Nanobody recognition of a RelE/ParE family toxin

The target was a RelE/ParE family toxin from a type II toxin-antitoxin system of Streptosporangiales, or possibly one domain of it. The site combined a helical surface with a neighbouring strand and loop.

Target sequence: MGERSKARWRFYTTPSGAEVVSKEIREVLQGKPPLIELGNLMWRIEHDNVLDRDVRTLGRGLREARLSHAGNEYRLYYALLTDGEHLLLGLKFHQKGSGGAQERAIETARDRLAEWRSRI

Starting nanobody (VHH) sequence: ELQLVESGGGLVQAGGSLTVSCAASGFSFYIYAMGWSRQAPGKERELVAAISLFGRIYYADTVKGRFTISRDNAKNTLYLQMNSLKPEDTAMYYCAKVLGWDKDGTHYWGQGTQVTVSG

A model of the two together, with the target as the first chain:
Amino acid sequence: MGERSKARWRFYTTPSGAEVVSKEIREVLQGKPPLIELGNLMWRIEHDNVLDRDVRTLGRGLREARLSHAGNEYRLYYALLTDGEHLLLGLKFHQKGSGGAQERAIETARDRLAEWRSRI
Amino acid sequence: ELQLVESGGGLVQAGGSLTVSCAASGFSFYIYAMGWSRQAPGKERELVAAISLFGRIYYADTVKGRFTISRDNAKNTLYLQMNSLKPEDTAMYYCAKVLGWDKDGTHYWGQGTQVTVSG
């Protein structure tokens, strides 16, 4: 990825304007030190300066950003939309836990992406 | 293109007040922790204030109670209100994206604005 995409971050909001992703980040991190580290990861993504371990693709336009802090694992699911203005759309944030929580988070992110795209 | 442009510096008497500001463009300002660092001649840079997403604020002990950081996300602008200024506050003030809460935890993107406190 040699060329800057000039995409800019926006967090997904529901059709009614609810700021569901911002709420997830606030509730999970509660203003603690990982919030700065999340911002640093998002900065690297915005400027095409990520390591291979920072992000991966999940297919159908969904991407996963990975953050580890003090033994805890966090995931930001997002999409790069290049249709018109370039947009990095944050779709779901969660702390990894036991069980199937990751699969449910990915499903939520996919549903939100599909809903966003349906707004043409 | 990425830009941080500091302004509002100048010469002020000890005990006086001054506000410096930073206009940001070319990135998603509202999601990042932003801050002010300062560097006096012959000294190392010092993070003096920072403000994060959702409003968590840090101040260096040397400025607590005298300086107030704020941000206007609609205007992509960061502010530092400086009151009760002392000669030791004389420095070049830089707007920066904060990487951490320690003195080495910033990136500097602007050329800075000089604050000089006399008397």

Residues are numbered sequentially along each chain, not by an antibody scheme. All structures and binding effects here are model predictions, and experiments might show otherwise.

In the starting complex, the binder's CDR1 lay against target strand residues W9 and F11 and helical residues M42, W43 and E46. CDR2 covered a patch around target I25 and L35, while CDR3 reached target I36, N40 and W43. Each candidate was made from, and compared with, the best design so far, called the reference.

The first candidate combined Y32K in CDR1 with F54N in CDR2 and was a poorer predicted binder. Binder Y32 had rested against target G39, M42 and W43 and hydrogen-bonded to E46, while binder F54 had covered target S22, I25, R26 and L35. The candidate could not be placed reliably. Exchanging aromatic rings for polar groups probably sacrificed packing, although neither substitution was isolated.

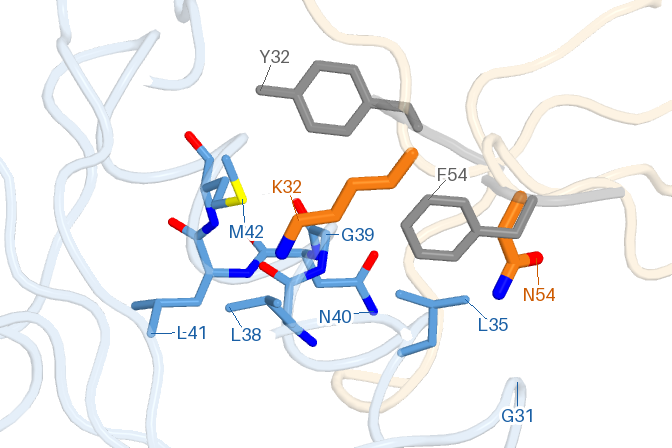
Y32K and F54N overlaid on the reference pose near target L35, G39 and M42, with old side chains gray, new ones orange and target residues blue. Dashes in these pictures mark polar contacts in a single prediction; only those that persist from model to model count as bonds in the text.

F27Q in CDR1, together with L53Y in CDR2, was predicted to be deleterious. Binder F27 had leaned on target W43, whereas binder L53 had no consistent partner. No dependable pose emerged, but glutamine would plausibly cover a tryptophan ring less well than phenylalanine had.

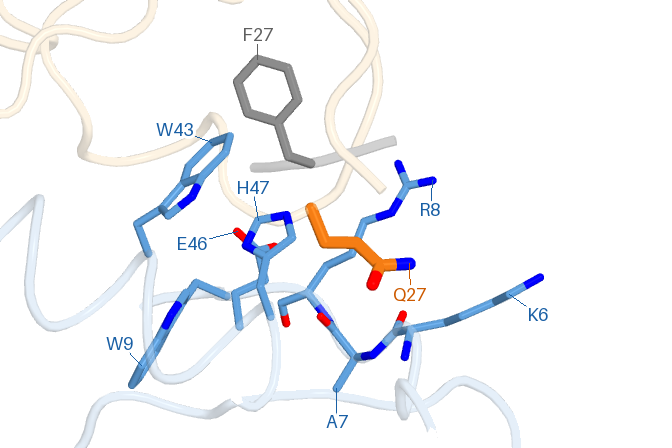
F27Q superimposed on the reference pose beside target W9, W43 and H47.

With S28N and I31F, both in CDR1, the nanobody was predicted to bind worse. Binder S28 had hydrogen-bonded to target E46 and the W9 backbone, and binder I31 had nestled among target W9, F11 and M42. Both replacements were larger and may have crowded the strand, though their contacts remained uncertain.

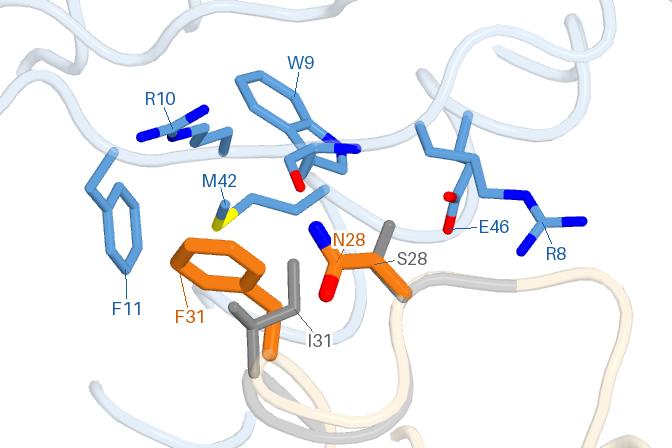
S28N and I31F overlaid on the reference pose with target W9, F11, M42 and E46.

Pairing S28N with K97W in CDR3 made binding less likely, by the model. Besides altering the serine, this removed a lysine that had hydrogen-bonded to target N40 and lain against W43. Tryptophan may have been too bulky there, but without a reliable pose its effect could not be separated from that of S28N.

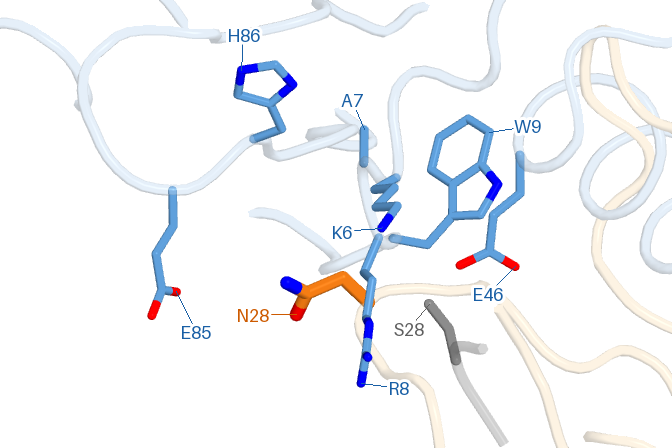
S28N superimposed on the reference pose near target R8, W9 and E46.

The CDR1 pair S28T and Y30L gave a poorer predicted binder. Binder Y30 had both touched target F11 and hydrogen-bonded to its backbone. A leucine side chain cannot make that bond, and threonine adds a methyl group where serine had approached target W9. Either could have mattered, and the new arrangement was unresolved.

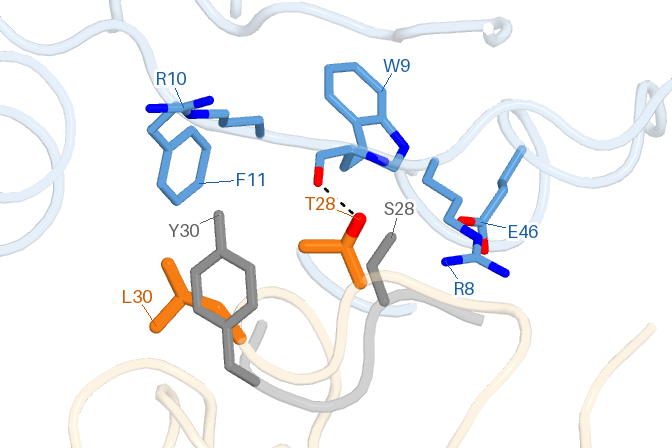
S28T and Y30L beside target W9, F11 and E46.

L53I in CDR2 and K97L in CDR3 together produced a better predicted binder. Binder I53 only grazed target F11. Binder L97 gave up the lysine's hydrogen bond to target N40 but stayed against W43, which binder L99 now also reached. Meanwhile, binder S28 lost its packing against target W9 and its backbone bond to E46. A more hydrophobic cover for W43 may have outweighed these losses. Both substitutions entered the reference.

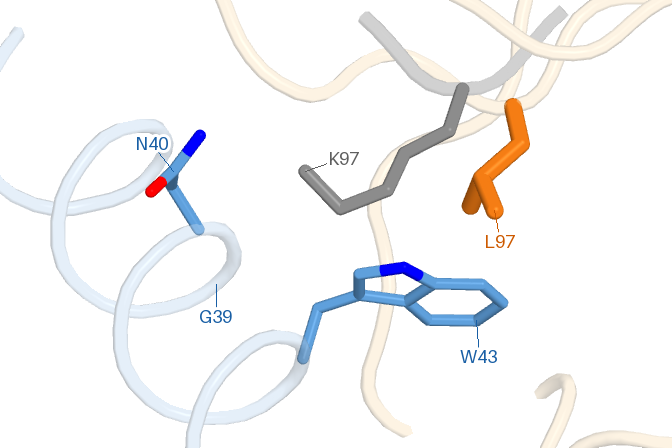
K97L beside target G39, N40 and W43.

The candidate bearing I57L in CDR2 and D102N in CDR3 was predicted to bind worse. Neither original residue had touched the target consistently, and the candidate had no trustworthy pose, so the contacts did not explain the result.

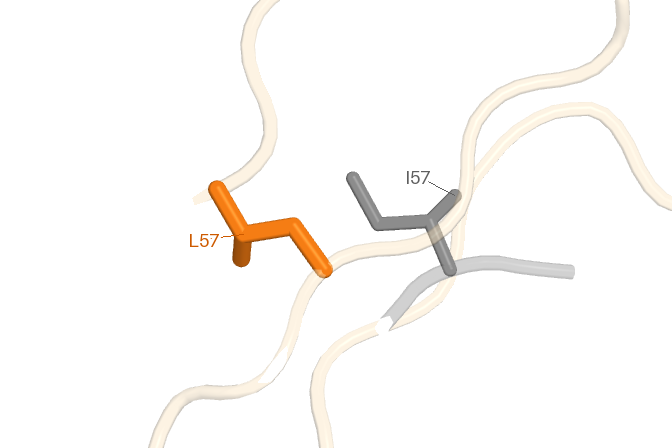
I57L, with no target residue near enough to be drawn.

Combining L97K with D102N was predicted to be strongly deleterious. Binder L97 had lain against target W43, and restoring lysine put a charge back beside that ring. The cost of shielding this charge from water was a possible cause, although the pose was uncertain and D102N might have contributed.

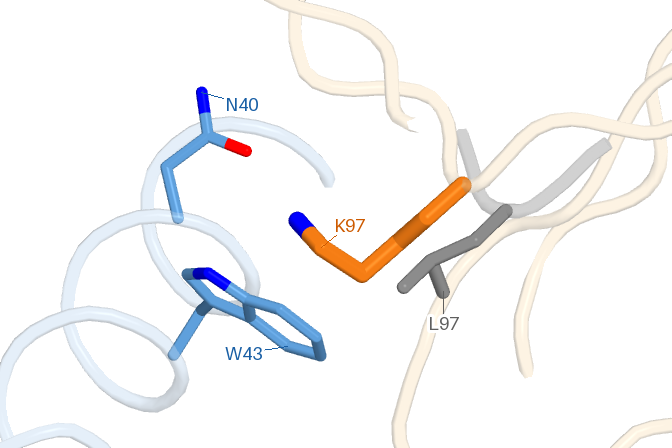
L97K beside target N40 and W43.

Y30S and I31P in CDR1 left the nanobody far less likely to bind, by the model. Binder Y30 had bonded to the target F11 backbone, and binder I31 had filled the space beside target W9, F11 and M42. No reliable complex was obtained. Serine was probably too short to replace tyrosine, while proline may have distorted the loop.

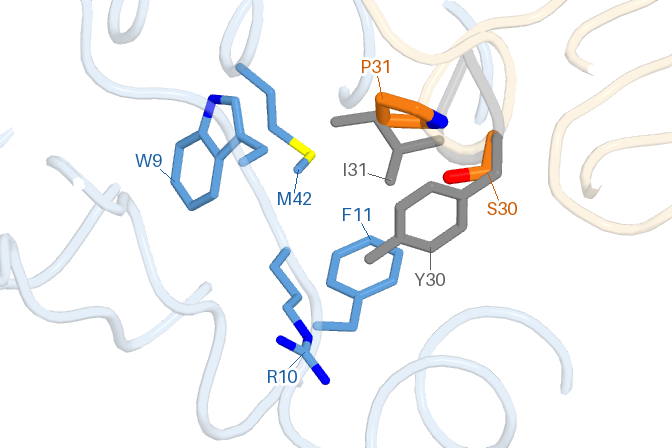
Y30S and I31P overlaid on the reference pose near target W9, F11 and M42.

S28Y in CDR1 with Y108L in CDR3 gave a much poorer predicted binder. Binder S28 had still bonded to the target W9 backbone, and binder Y108 had rested on target W43. The new contacts could not be assigned. Crowding at the strand and weaker packing around W43 were both plausible.

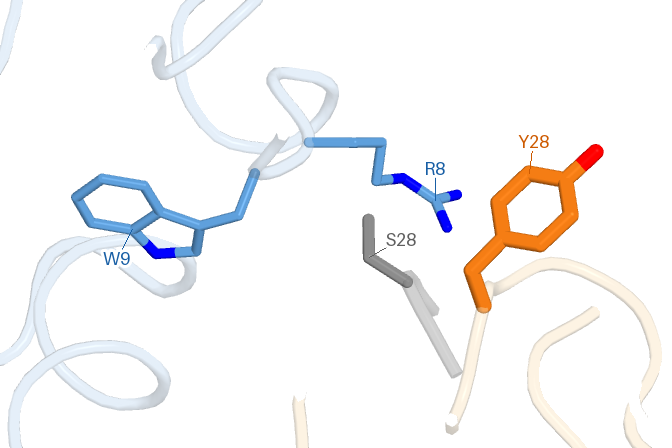
S28Y superimposed on the reference pose beside target R8 and W9.

L97K alone was predicted to be deleterious. With leucine no longer against target W43, the binder could not be positioned confidently. Because binder I53 was retained, this comparison isolated a preference for leucine over lysine at position 97, consistent with a nonpolar environment. The decline was smaller than with L97K and D102N together, suggesting that D102N had not helped in that setting.

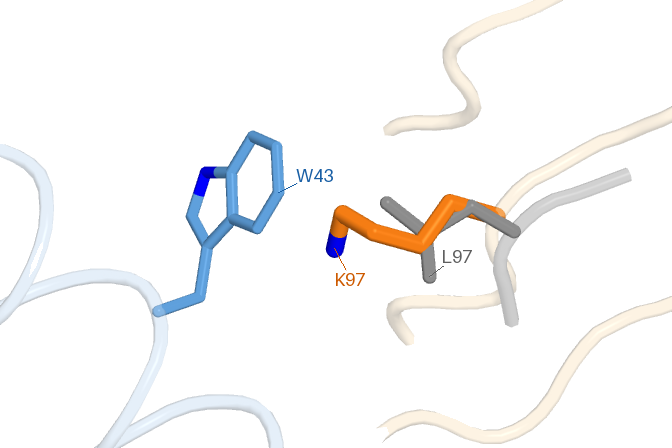
L97K next to target W43.

The candidate with S52D in CDR2 and D102N in CDR3 was predicted to bind far better. Binder S52 had merely brushed target L35, whereas D52 packed against it. Binder R56 also exchanged packing on target G31 for a hydrogen bond to the Q30 backbone. Binder N102 made no lasting contact, so the structure pointed to an improved CDR2 fit, though S52D was never tested alone. Both substitutions were carried forward.

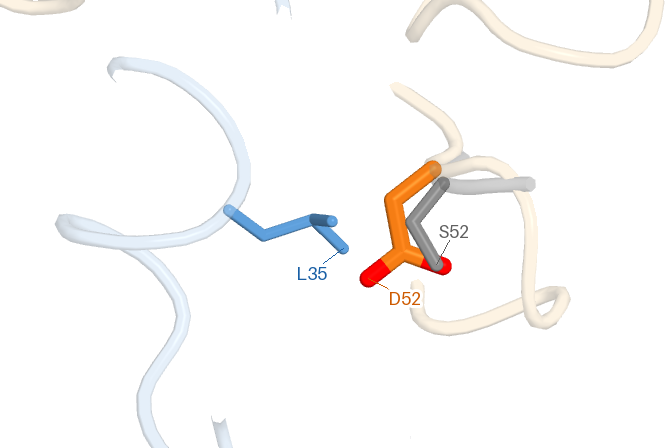
S52D next to target L35.

R56D, a single substitution in CDR2, was predicted to be strongly beneficial. Where arginine had bonded to the backbone of target Q30, aspartate hydrogen-bonded to its side chain, and binder F54 gained packing against the same residue. The shorter side chain may have let the loops fit more closely, and its negative charge may have suited a region containing target K32. This candidate became the reference.

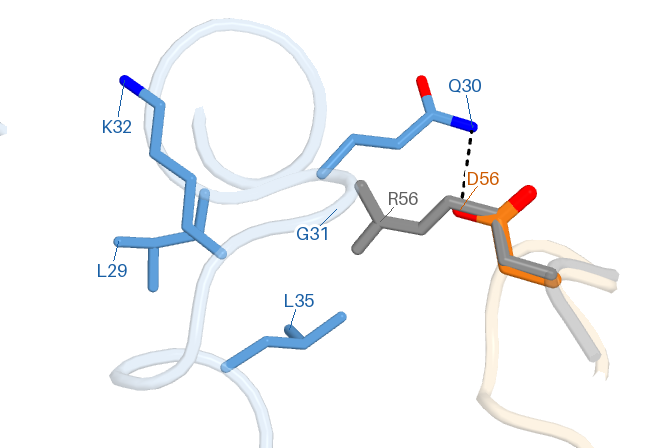
R56D beside target Q30, G31, K32 and L35.

G26V in CDR1 and F54Y in CDR2 made a far poorer predicted binder. The backbone of binder G26 had hydrogen-bonded to target R8, and binder F54 had sat among target I25, R26, Q30 and L35. Valine may have restricted the backbone, or the added hydroxyl may have fitted that patch poorly. With no dependable pose, the cause remained open.

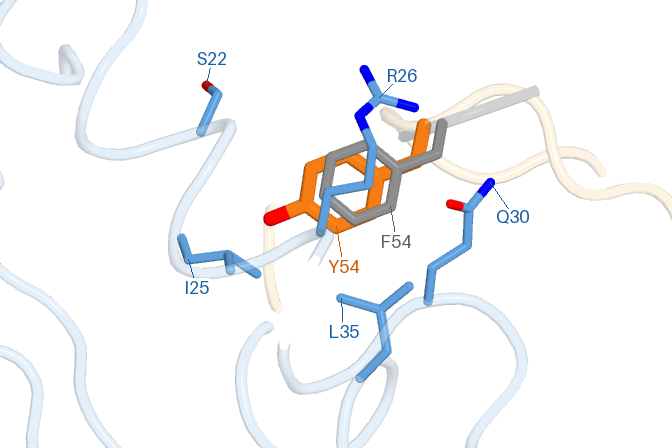
F54Y overlaid on the reference pose among target I25, R26, Q30 and L35.

When F54Y was paired with L97I in CDR3, the nanobody was predicted to bind worse. The pose shifted: binder Y54 hydrogen-bonded to target E46, away from the phenylalanine's patch, and binder I97 only skimmed target I36 instead of covering W43. Packing of binder I53 on target L35 and binder L99 on target N40 also disappeared. Even conservative substitutions thus appeared able, in combination, to upset the fit.

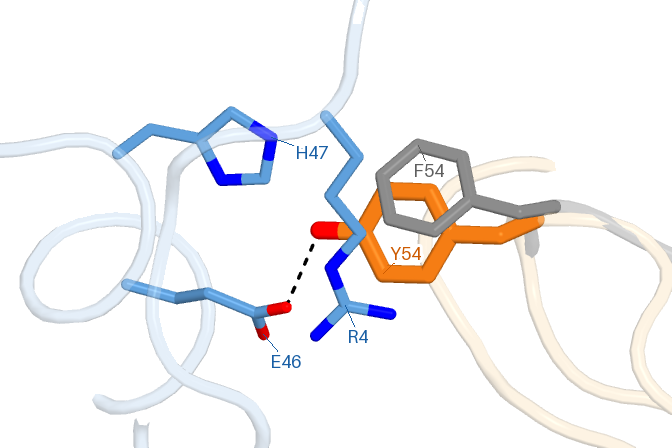
F54Y near target R4, E46 and H47, with the reference binder superimposed on the new pose.

Y30P in CDR1 made binding much less likely, by the model. Proline lost the tyrosine's hydrogen bond to the target F11 backbone and found no regular partner. In CDR2, binder I53 lost its packing on target L35, as did binder F54 on target Q30. A new salt bridge between binder D52 and target K32 did not compensate. The missing bond, a reshaped loop or both may have been responsible.

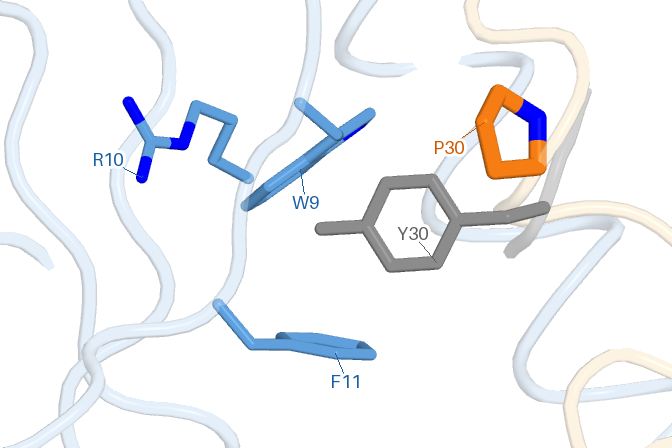
Y30P beside target W9, R10 and F11.

F27R in CDR1 with F54A in CDR2 was predicted to be highly deleterious. The first substitution introduced a charge where a ring had met target W43. The second left only a methyl group to cover target I25, R26, Q30 and L35. Lost aromatic packing was a likely explanation, although no convincing pose was found and the individual effects were unknown.

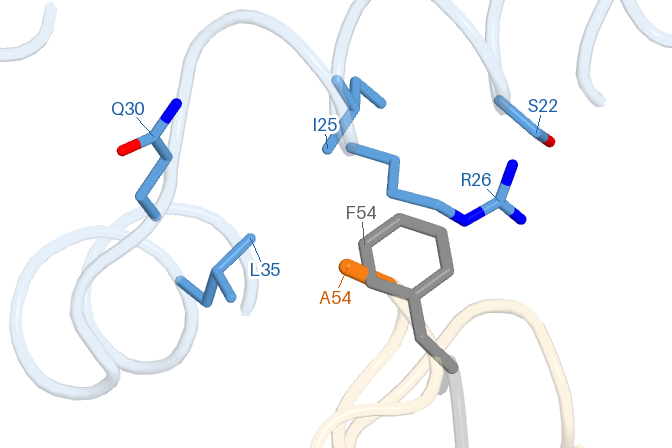
F54A among target I25, R26, Q30 and L35.

The best design overall was the reference established by R56D. It carried S52D, L53I, R56D, K97L and D102N, and was a far better predicted binder than the starting nanobody.

Final sequence: ELQLVESGGGLVQAGGSLTVSCAASGFSFYIYAMGWSRQAPGKERELVAAIDIFGDIYYADTVKGRFTISRDNAKNTLYLQMNSLKPEDTAMYYCALVLGWNKDGTHYWGQGTQVTVSG

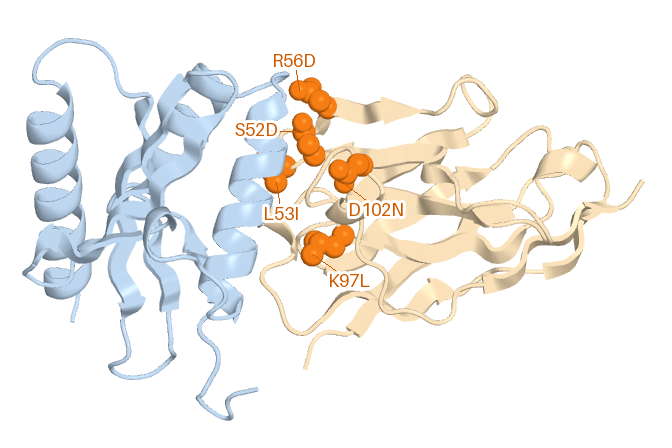
The whole final complex, with the target pale blue, the binder pale orange and side chains that differ from the start as orange spheres.

Taken together, the predictions favored a nonpolar and aromatic surround for target W43, supplied by binder L2, F27, Y32, L97, L99 and W109, with leucine preferred to lysine at position 97. Nearby, binder Y32 bonded to target E46, the binder L99 backbone bonded to target N40, and binder W101 covered target I36. Along the target strand, they favored keeping CDR1 intact: small G26 and S28 bonding to target R8 and W9, Y30 reaching the target F11 backbone, and I31 providing aliphatic packing. In CDR2 they favored phenylalanine at 54, D52 and I53 against target L35, and aspartate rather than arginine at 56, facing target Q30.

The predictions argued most directly against proline at binder position 30, arginine at 56 and lysine at 97, each judged by a single substitution. Paired substitutions also suggested, less certainly, avoiding larger residues at 26, 28 and 31 and preserving the aromatic side chains at 27, 32 and 54, where even tyrosine in place of F54 appeared only in poorer predicted binders.